The target was a bacterial DUF192 domain-containing protein.

Target sequence: MLLVLFLQLEKIEINNKILYVEIADNDQKRTLGLMFRKYLPDSMGMLFIFDSSGIYPFWMKNTYIPLSIAFIDENYKIIDIFDLEPLDETSIFPLKKFRYALEVNRNWFKRNNIKVGDKVKFLFLK

Starting antibody Fv, with its heavy chain (HC) and light chain (LC) each numbered sequentially: VH: EVKLDETGGGLVQPGRPMKLSCVASGFTFSTYGMNWVRQSPEKGLEWVAQIRTEPNDYETYYSDSVKGRFTISRDDSKSSVYLQMNNLRAEDMGIYYCTSLIGFKPYWGQGTLVTVSA VL: DVVMTQTPLSLPVSLGDQASISCRSSQSDLDSDVVKILHWYLQKPGQSPKLLIYKILGRFSGVPDRFSGSGSGTDFTLKISRVEAEDLGVYFCSQYTAYSWTFGGGTKLEIK

In silico complex, binder last:
Amino acid sequence: MLLVLFLQLEKIEINNKILYVEIADNDQKRTLGLMFRKYLPDSMGMLFIFDSSGIYPFWMKNTYIPLSIAFIDENYKIIDIFDLEPLDETSIFPLKKFRYALEVNRNWFKRNNIKVGDKVKFLFLK
Amino acid sequence: EVKLDETGGGLVQPGRPMKLSCVASGFTFSTYGMNWVRQSPEKGLEWVAQIRTEPNDYETYYSDSVKGRFTISRDDSKSSVYLQMNNLRAEDMGIYYCTSLIGFKPYWGQGTLVTVSA
Amino acid sequence: DVVMTQTPLSLPVSLGDQASISCRSSQSDLDSDVVKILHWYLQKPGQSPKLLIYKILGRFSGVPDRFSGSGSGTDFTLKISRVEAEDLGVYFCSQYTAYSWTFGGGTKLEIK
């Protein structure tokens, strides 16, 4: 039997742009991230949710898709954005605490005129 | 191997300009912010300026001692960072290093000497 | 406005001694959004500073094993278990944050 995995996607909005995100809200999902993926549609991303505001390392180990990442504080404000090089095992941290991280295709934030300071609306909350 | 190579130092009279350059290799230059740090016998190590990356609109930050006189810039296509120094003063004399924080580790160039003398 | 204070200014030793160098940040950490990275460097004459160990997320990392770091908050210590000739030079601490980078004044480790 072929198991077809249906993605459980939630909807977020940034700067009037809609993005459909997979949620990584536990240690297993956050560690796996977008590893081993060959393709990410431009309408999709991954939203990492942490139990508390802090600093959590990110890297591109086993990650082939060129990505950008936005770090988001408890007030849903983007505090930093990084471009991530495929397979680069160098860990990165923003130097400000965050509660959420959003991974998207490389340059997606730039193409949608999304900058540090912009607010993210989590449309899936309640 | 991360390598940072500063050039452009030398002797300059007070009040005159000078531009420093730093060429980087061994890492994805466009991913990381860049800094200039200087060192003198009297003041030791002093951070001078920082420039962020394209996703952060190349935002710049300066120490109070150089604001309004120095301008940091970068050219990602040439893997280079620059420091335009205007109205140089005796207290600006020292060895200027370019640095990058890669994986939370700072990497340093060899430095270029700036001598400010009448 | 952060000041990093190192003590002692000069530390004469004999080869094989233990050595201990302190670094104090003037800022108690009241800014909950800003993360601090502490670095320890050794600089030899005519060379750029070389990173020895650093602290991020409550953990010290670096090489070689003869160097160890301790402390938290505003007070930090670098220890050298057995001083060798290649360990001589000037030691610096620094604190790196999102908007600033501040260095200590240095500690010269020299033969007595």

All structures and binding outcomes here were computed, and none has been measured.

The first candidate carried LC D33M, and its predicted binding was far worse than that of the starting design, which remained the baseline. LC D33 had formed a backbone-to-backbone hydrogen bond with target K97, whereas the variant could not be placed reliably on the target. Methionine has the same backbone groups, so that bond alone did not explain the loss. The aspartate may have shaped its loop or complemented the nearby target lysines.

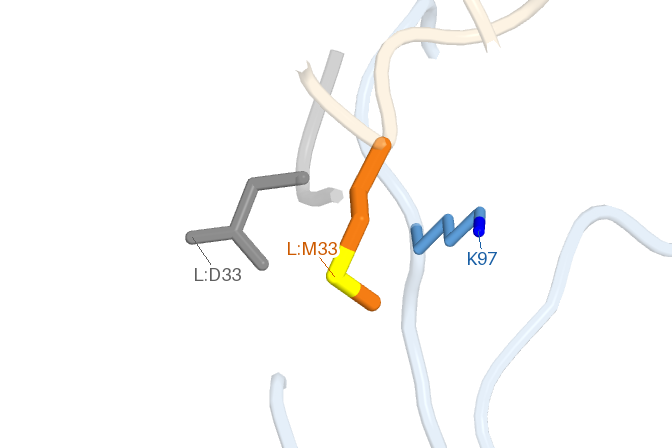
LC D33M laid onto the earlier pose beside target K97, with the old side chain gray, the new one orange and the target's residues blue. In every panel, a dashed line is a polar contact in that particular model; the text follows the consensus of the predictions, so the two can differ.

Adding HC F104H, LC S32V and LC L57R was expected to make binding tighter, and this candidate became the baseline. HC F104 had simply rested against target F93. Histidine kept that contact, reached target L95 and hydrogen-bonded to the F93 backbone, as a ring with polar nitrogens can. LC V32 made a backbone hydrogen bond to target K97, which the serine had only grazed, while LC R57 gave up the leucine's contact with target I55. Elsewhere, HC T31 met target D83 and HC Y32 hydrogen-bonded to target D88. No single swap could be credited.

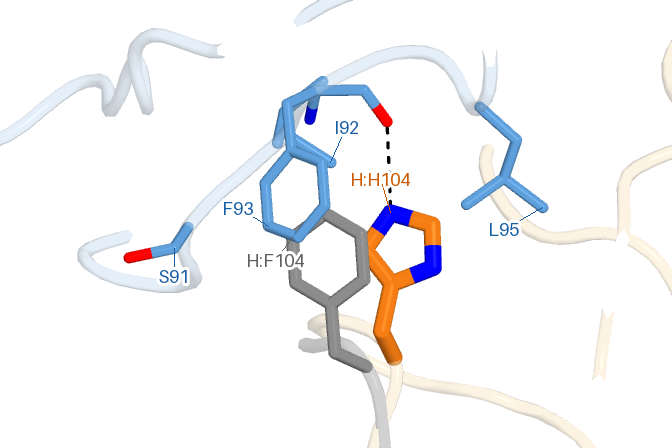
HC F104H with target S91, I92, F93 and L95.

With HC H104I in place, the binder was predicted to hold the target far more loosely, so the histidine stayed. No dependable pose emerged. Isoleucine is branched and nonpolar, and it probably could reproduce neither the ring's fit against target F93 and L95 nor its hydrogen bond.

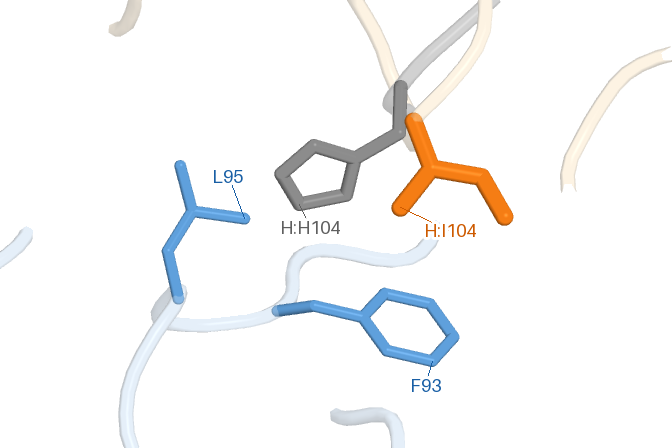
HC H104I with target F93 and L95.

Relative to the baseline, HC E54D, HC H104F and LC A98G made the modelled interaction far weaker and were set aside. The original residues had supplied a salt bridge to target K110, the hydrogen bond to target F93 and a contact with target L95, respectively. Phenylalanine cannot form that hydrogen bond and glycine has no side chain to pack, but without a credible complex the loss could not be apportioned.

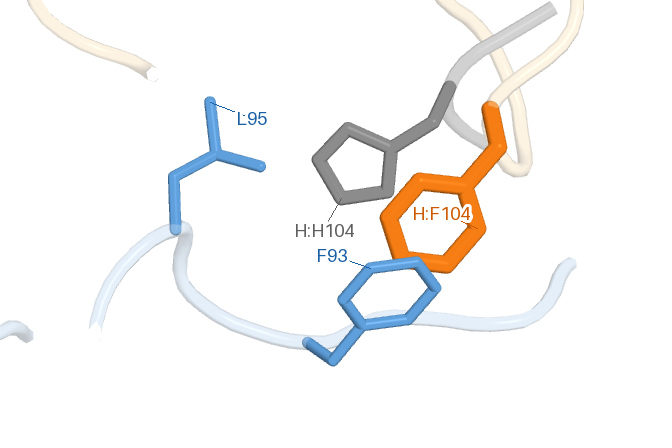
HC H104F laid onto the earlier pose beside target F93 and L95.

The predicted affinity of the candidate with HC N56I, HC I102S and LC D33R sank far below the baseline, and its pose was uncertain. Isoleucine removed the amide with which HC N56 had hydrogen-bonded to target D80, while arginine put a positive charge near target K97. Either could have hurt. HC I102 had only brushed target T90.

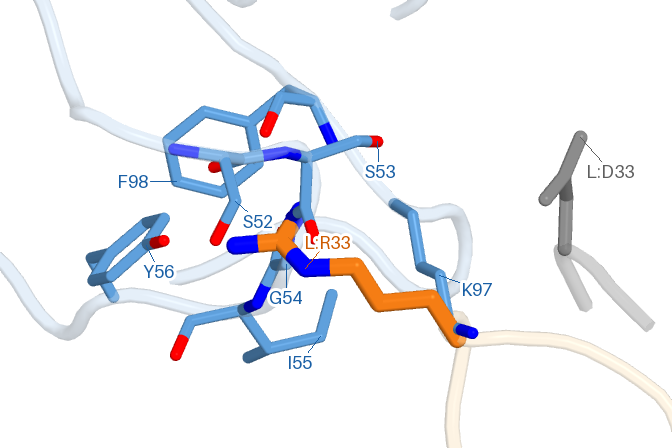
LC D33R laid onto the earlier pose beside target S52 to Y56, K97 and F98.

Set against the baseline, the candidate with HC Y32N, HC N56R and LC T97F was computed to be a far weaker binder, with no trustworthy placement. The shorter asparagine may have fallen short of target D88, the partner of HC Y32. Arginine might seem a natural match for target D80, but it is much longer than HC N56 and may not have fitted. Phenylalanine also added bulk where LC T97 had scarcely met target L95.

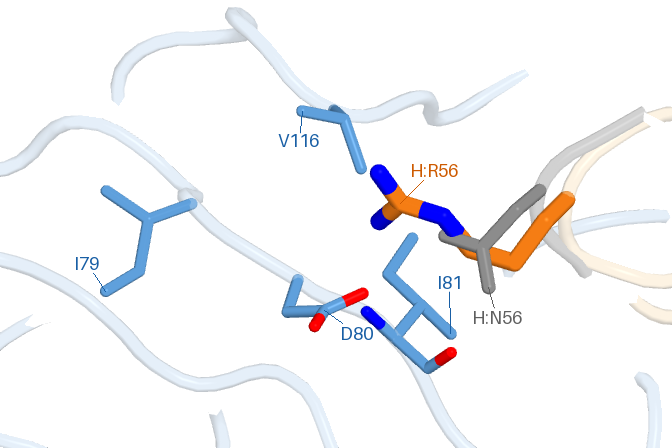
HC N56R laid onto the earlier pose beside target I79, D80, I81 and V116.

When it came to HC N56D, LC V35T and LC Y96D, predicted binding got far worse, and no convincing complex formed. LC V35 had nestled against target I55, L95 and K96, and LC Y96 had also leaned on L95. Both swaps brought polar groups to this largely greasy patch, while HC D56 set one acid against another, target D80. All three were plausible liabilities.

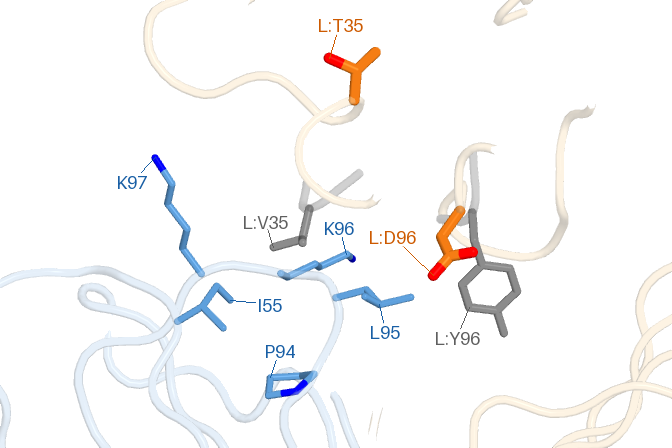
LC V35T and LC Y96D laid onto the earlier pose beside target I55 and P94 to K97.

Introducing LC V35D alone was expected to weaken binding greatly, so the valine was kept. Besides packing, it had shared a backbone hydrogen bond with target L95, but the variant had no reliable pose. Burying a carboxylate against target I55 and L95 probably cost more than the neighboring lysines could repay.

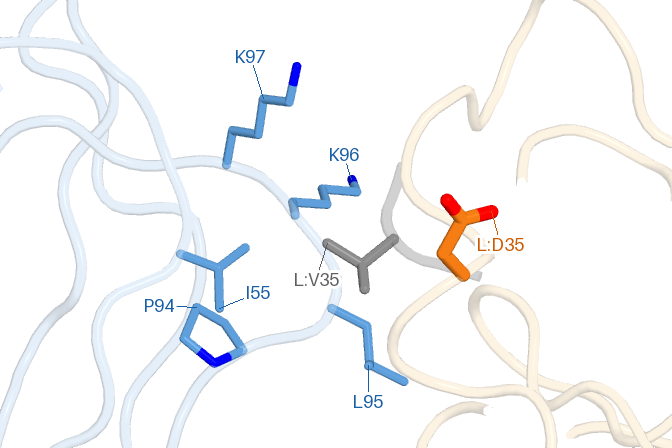
LC V35D laid onto the earlier pose beside target I55 and P94 to K97.

Once HC N56D, HC G103I and LC I37P were introduced, the binder was predicted to grip far more loosely, and they were dropped. Its position on the target was unresolved. Aspartate again faced target D80, isoleucine added bulk where HC G103 had skimmed target T90 and S91, and proline replaced a side chain lying against target F93 and L95. Losing a glycine and gaining a proline may also have distorted both loops.

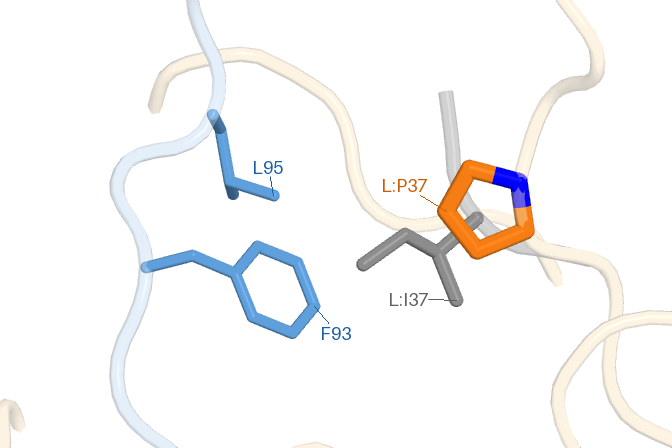
LC I37P laid onto the earlier pose beside target F93 and L95.

Compared with the baseline, HC P55S, LC L38Y and LC A98Y made the modelled interaction weaker and were not kept. HC S55 still touched target I81 and gained a hydrogen bond to its backbone, but lost the proline's contact with target D83. LC Y98 lay against target K96 instead of L95, and neither residue at LC 38 engaged the target consistently. The new hydrogen bond apparently did not offset the other changes.

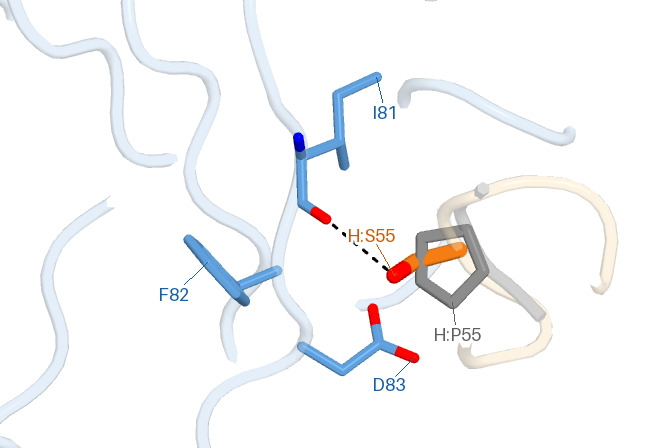
HC P55S with target I81, F82 and D83.

With HC R52E, HC D57N and LC V34L, predicted affinity fell far below the baseline, and no firm pose was found. HC R52 had formed a salt bridge with target D80, and HC D57 another with target K115. Reversing one charge and neutralizing the other seemed a likelier cause than enlarging LC V34, which had hardly touched target L95.

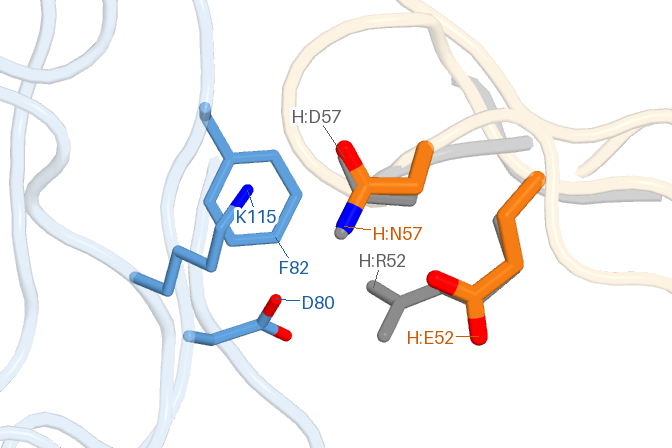
HC R52E and HC D57N laid onto the earlier pose beside target D80, F82 and K115.

The HC E54D candidate was computed to be a stronger binder and became the baseline. Aspartate kept the salt bridge to target K110 and also packed against that lysine. HC P55 gained contact with target F82, although LC I37 lost target F93 and LC Y99 lost its hydrogen bond to target K96. The shorter acid may have let the HC loop sit closer. Its earlier poor showing therefore probably came from the accompanying swaps.

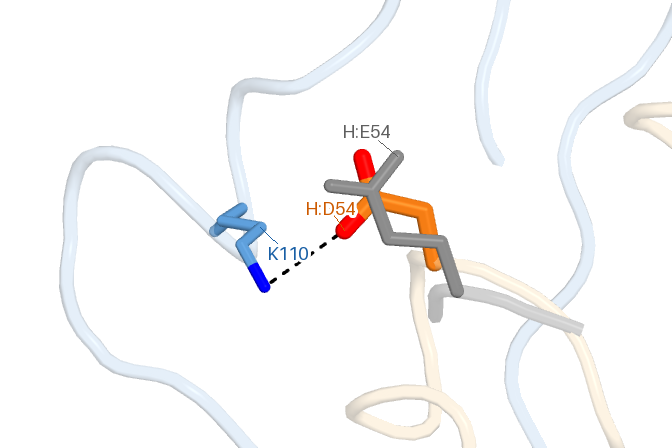
HC E54D with target K110.

For HC T28R, HC H104F and LC A98E, predicted binding became far worse than the new baseline. HC T28 had rested on target E85, where arginine offered a complementary charge, yet no reliable complex resulted. Losing the histidine's hydrogen bond to target F93, or placing glutamate near the nonpolar target L95, may have outweighed any benefit.

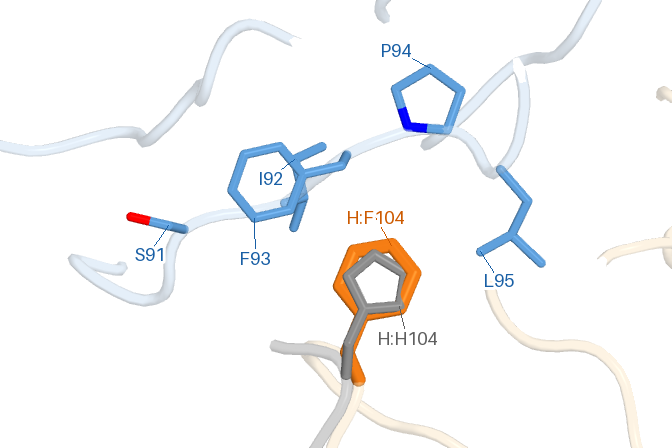
HC H104F with target S91 to L95.

Putting LC I37L into the binder was expected to make binding weaker, so isoleucine stayed. Leucine still touched target L95, but HC H104 no longer did, and HC Y32 lost target T90. Merely moving a side-chain branch seemed to disturb packing across both chains.

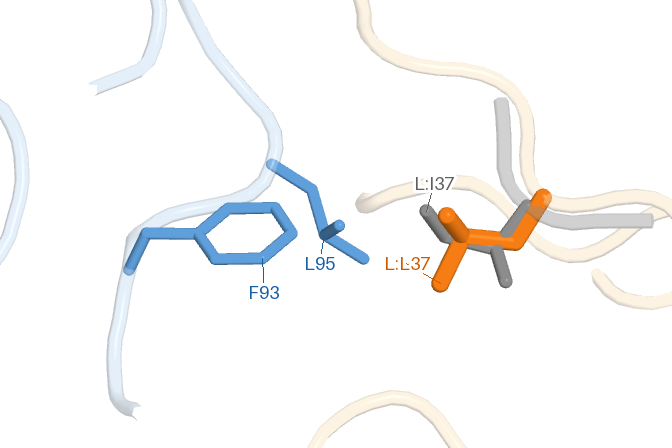
LC I37L with target F93 and L95.

With HC T28R, HC H104F and LC I37L together, the binder was predicted to hold the target far more loosely, and the baseline stood. HC R28 formed a salt bridge with target E85, LC L37 touched target F93 and L95, HC L101 reached L95, and LC Y99 regained its bond to target K96. However, HC F104 lay against target P57 and F93 without the histidine's hydrogen bond or L95 contact. HC Y32 also lost target D88 and T90, and HC D54 stopped packing against target K110. The new contacts apparently could not replace the old.

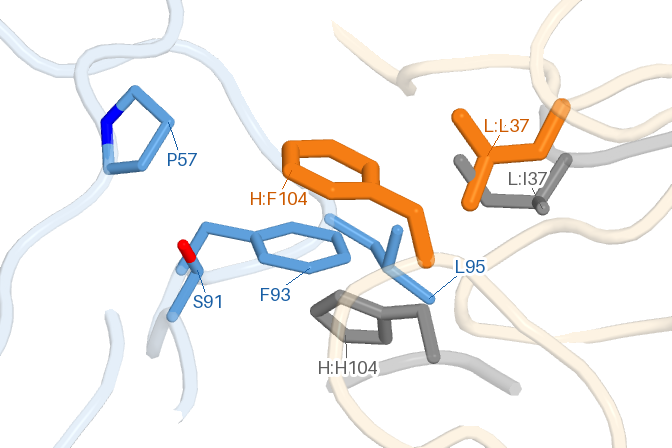
HC H104F and LC I37L with target P57, S91, F93 and L95.

The best design overall carried HC E54D, HC F104H, LC S32V and LC L57R. It was predicted to bind far better than the start, with moderate confidence in its interface.

Final sequence: VH: EVKLDETGGGLVQPGRPMKLSCVASGFTFSTYGMNWVRQSPEKGLEWVAQIRTDPNDYETYYSDSVKGRFTISRDDSKSSVYLQMNNLRAEDMGIYYCTSLIGHKPYWGQGTLVTVSA VL: DVVMTQTPLSLPVSLGDQASISCRSSQSDLDVDVVKILHWYLQKPGQSPKLLIYKIRGRFSGVPDRFSGSGSGTDFTLKISRVEAEDLGVYFCSQYTAYSWTFGGGTKLEIK

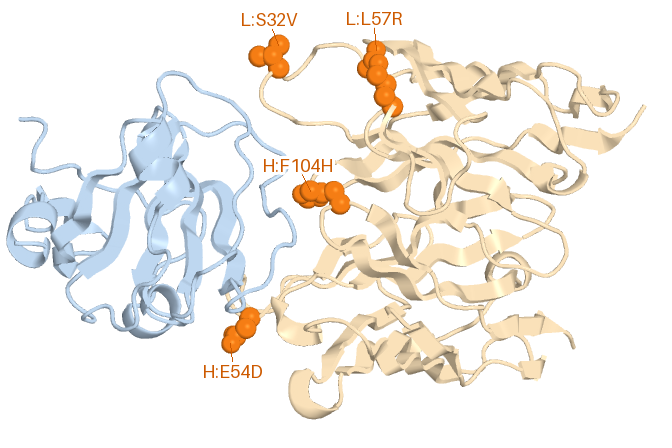
The whole final complex, with the target pale blue, the binder pale orange and side chains that differ from the start as orange spheres.

The predictions favored a binder that covered two kinds of surface. Around target I55, F93 and L95, they favored nonpolar LC V35 and LC I37, aromatic LC Y96, and a histidine at HC 104 that could both pack and hydrogen-bond. LC D33 was best retained beside target K97. On the polar side, they favored positive HC R52 and neutral HC N56 at target D80, and short acids at HC 54 and 57 facing target K110 and K115. HC P55 covered target I81 to D83, and HC Y32 reached target D88, though several of these preferences rested only on combined swaps. The changes to avoid were charge in the greasy patch, acids facing target D80, loss of the histidine and even modest reshaping of LC I37.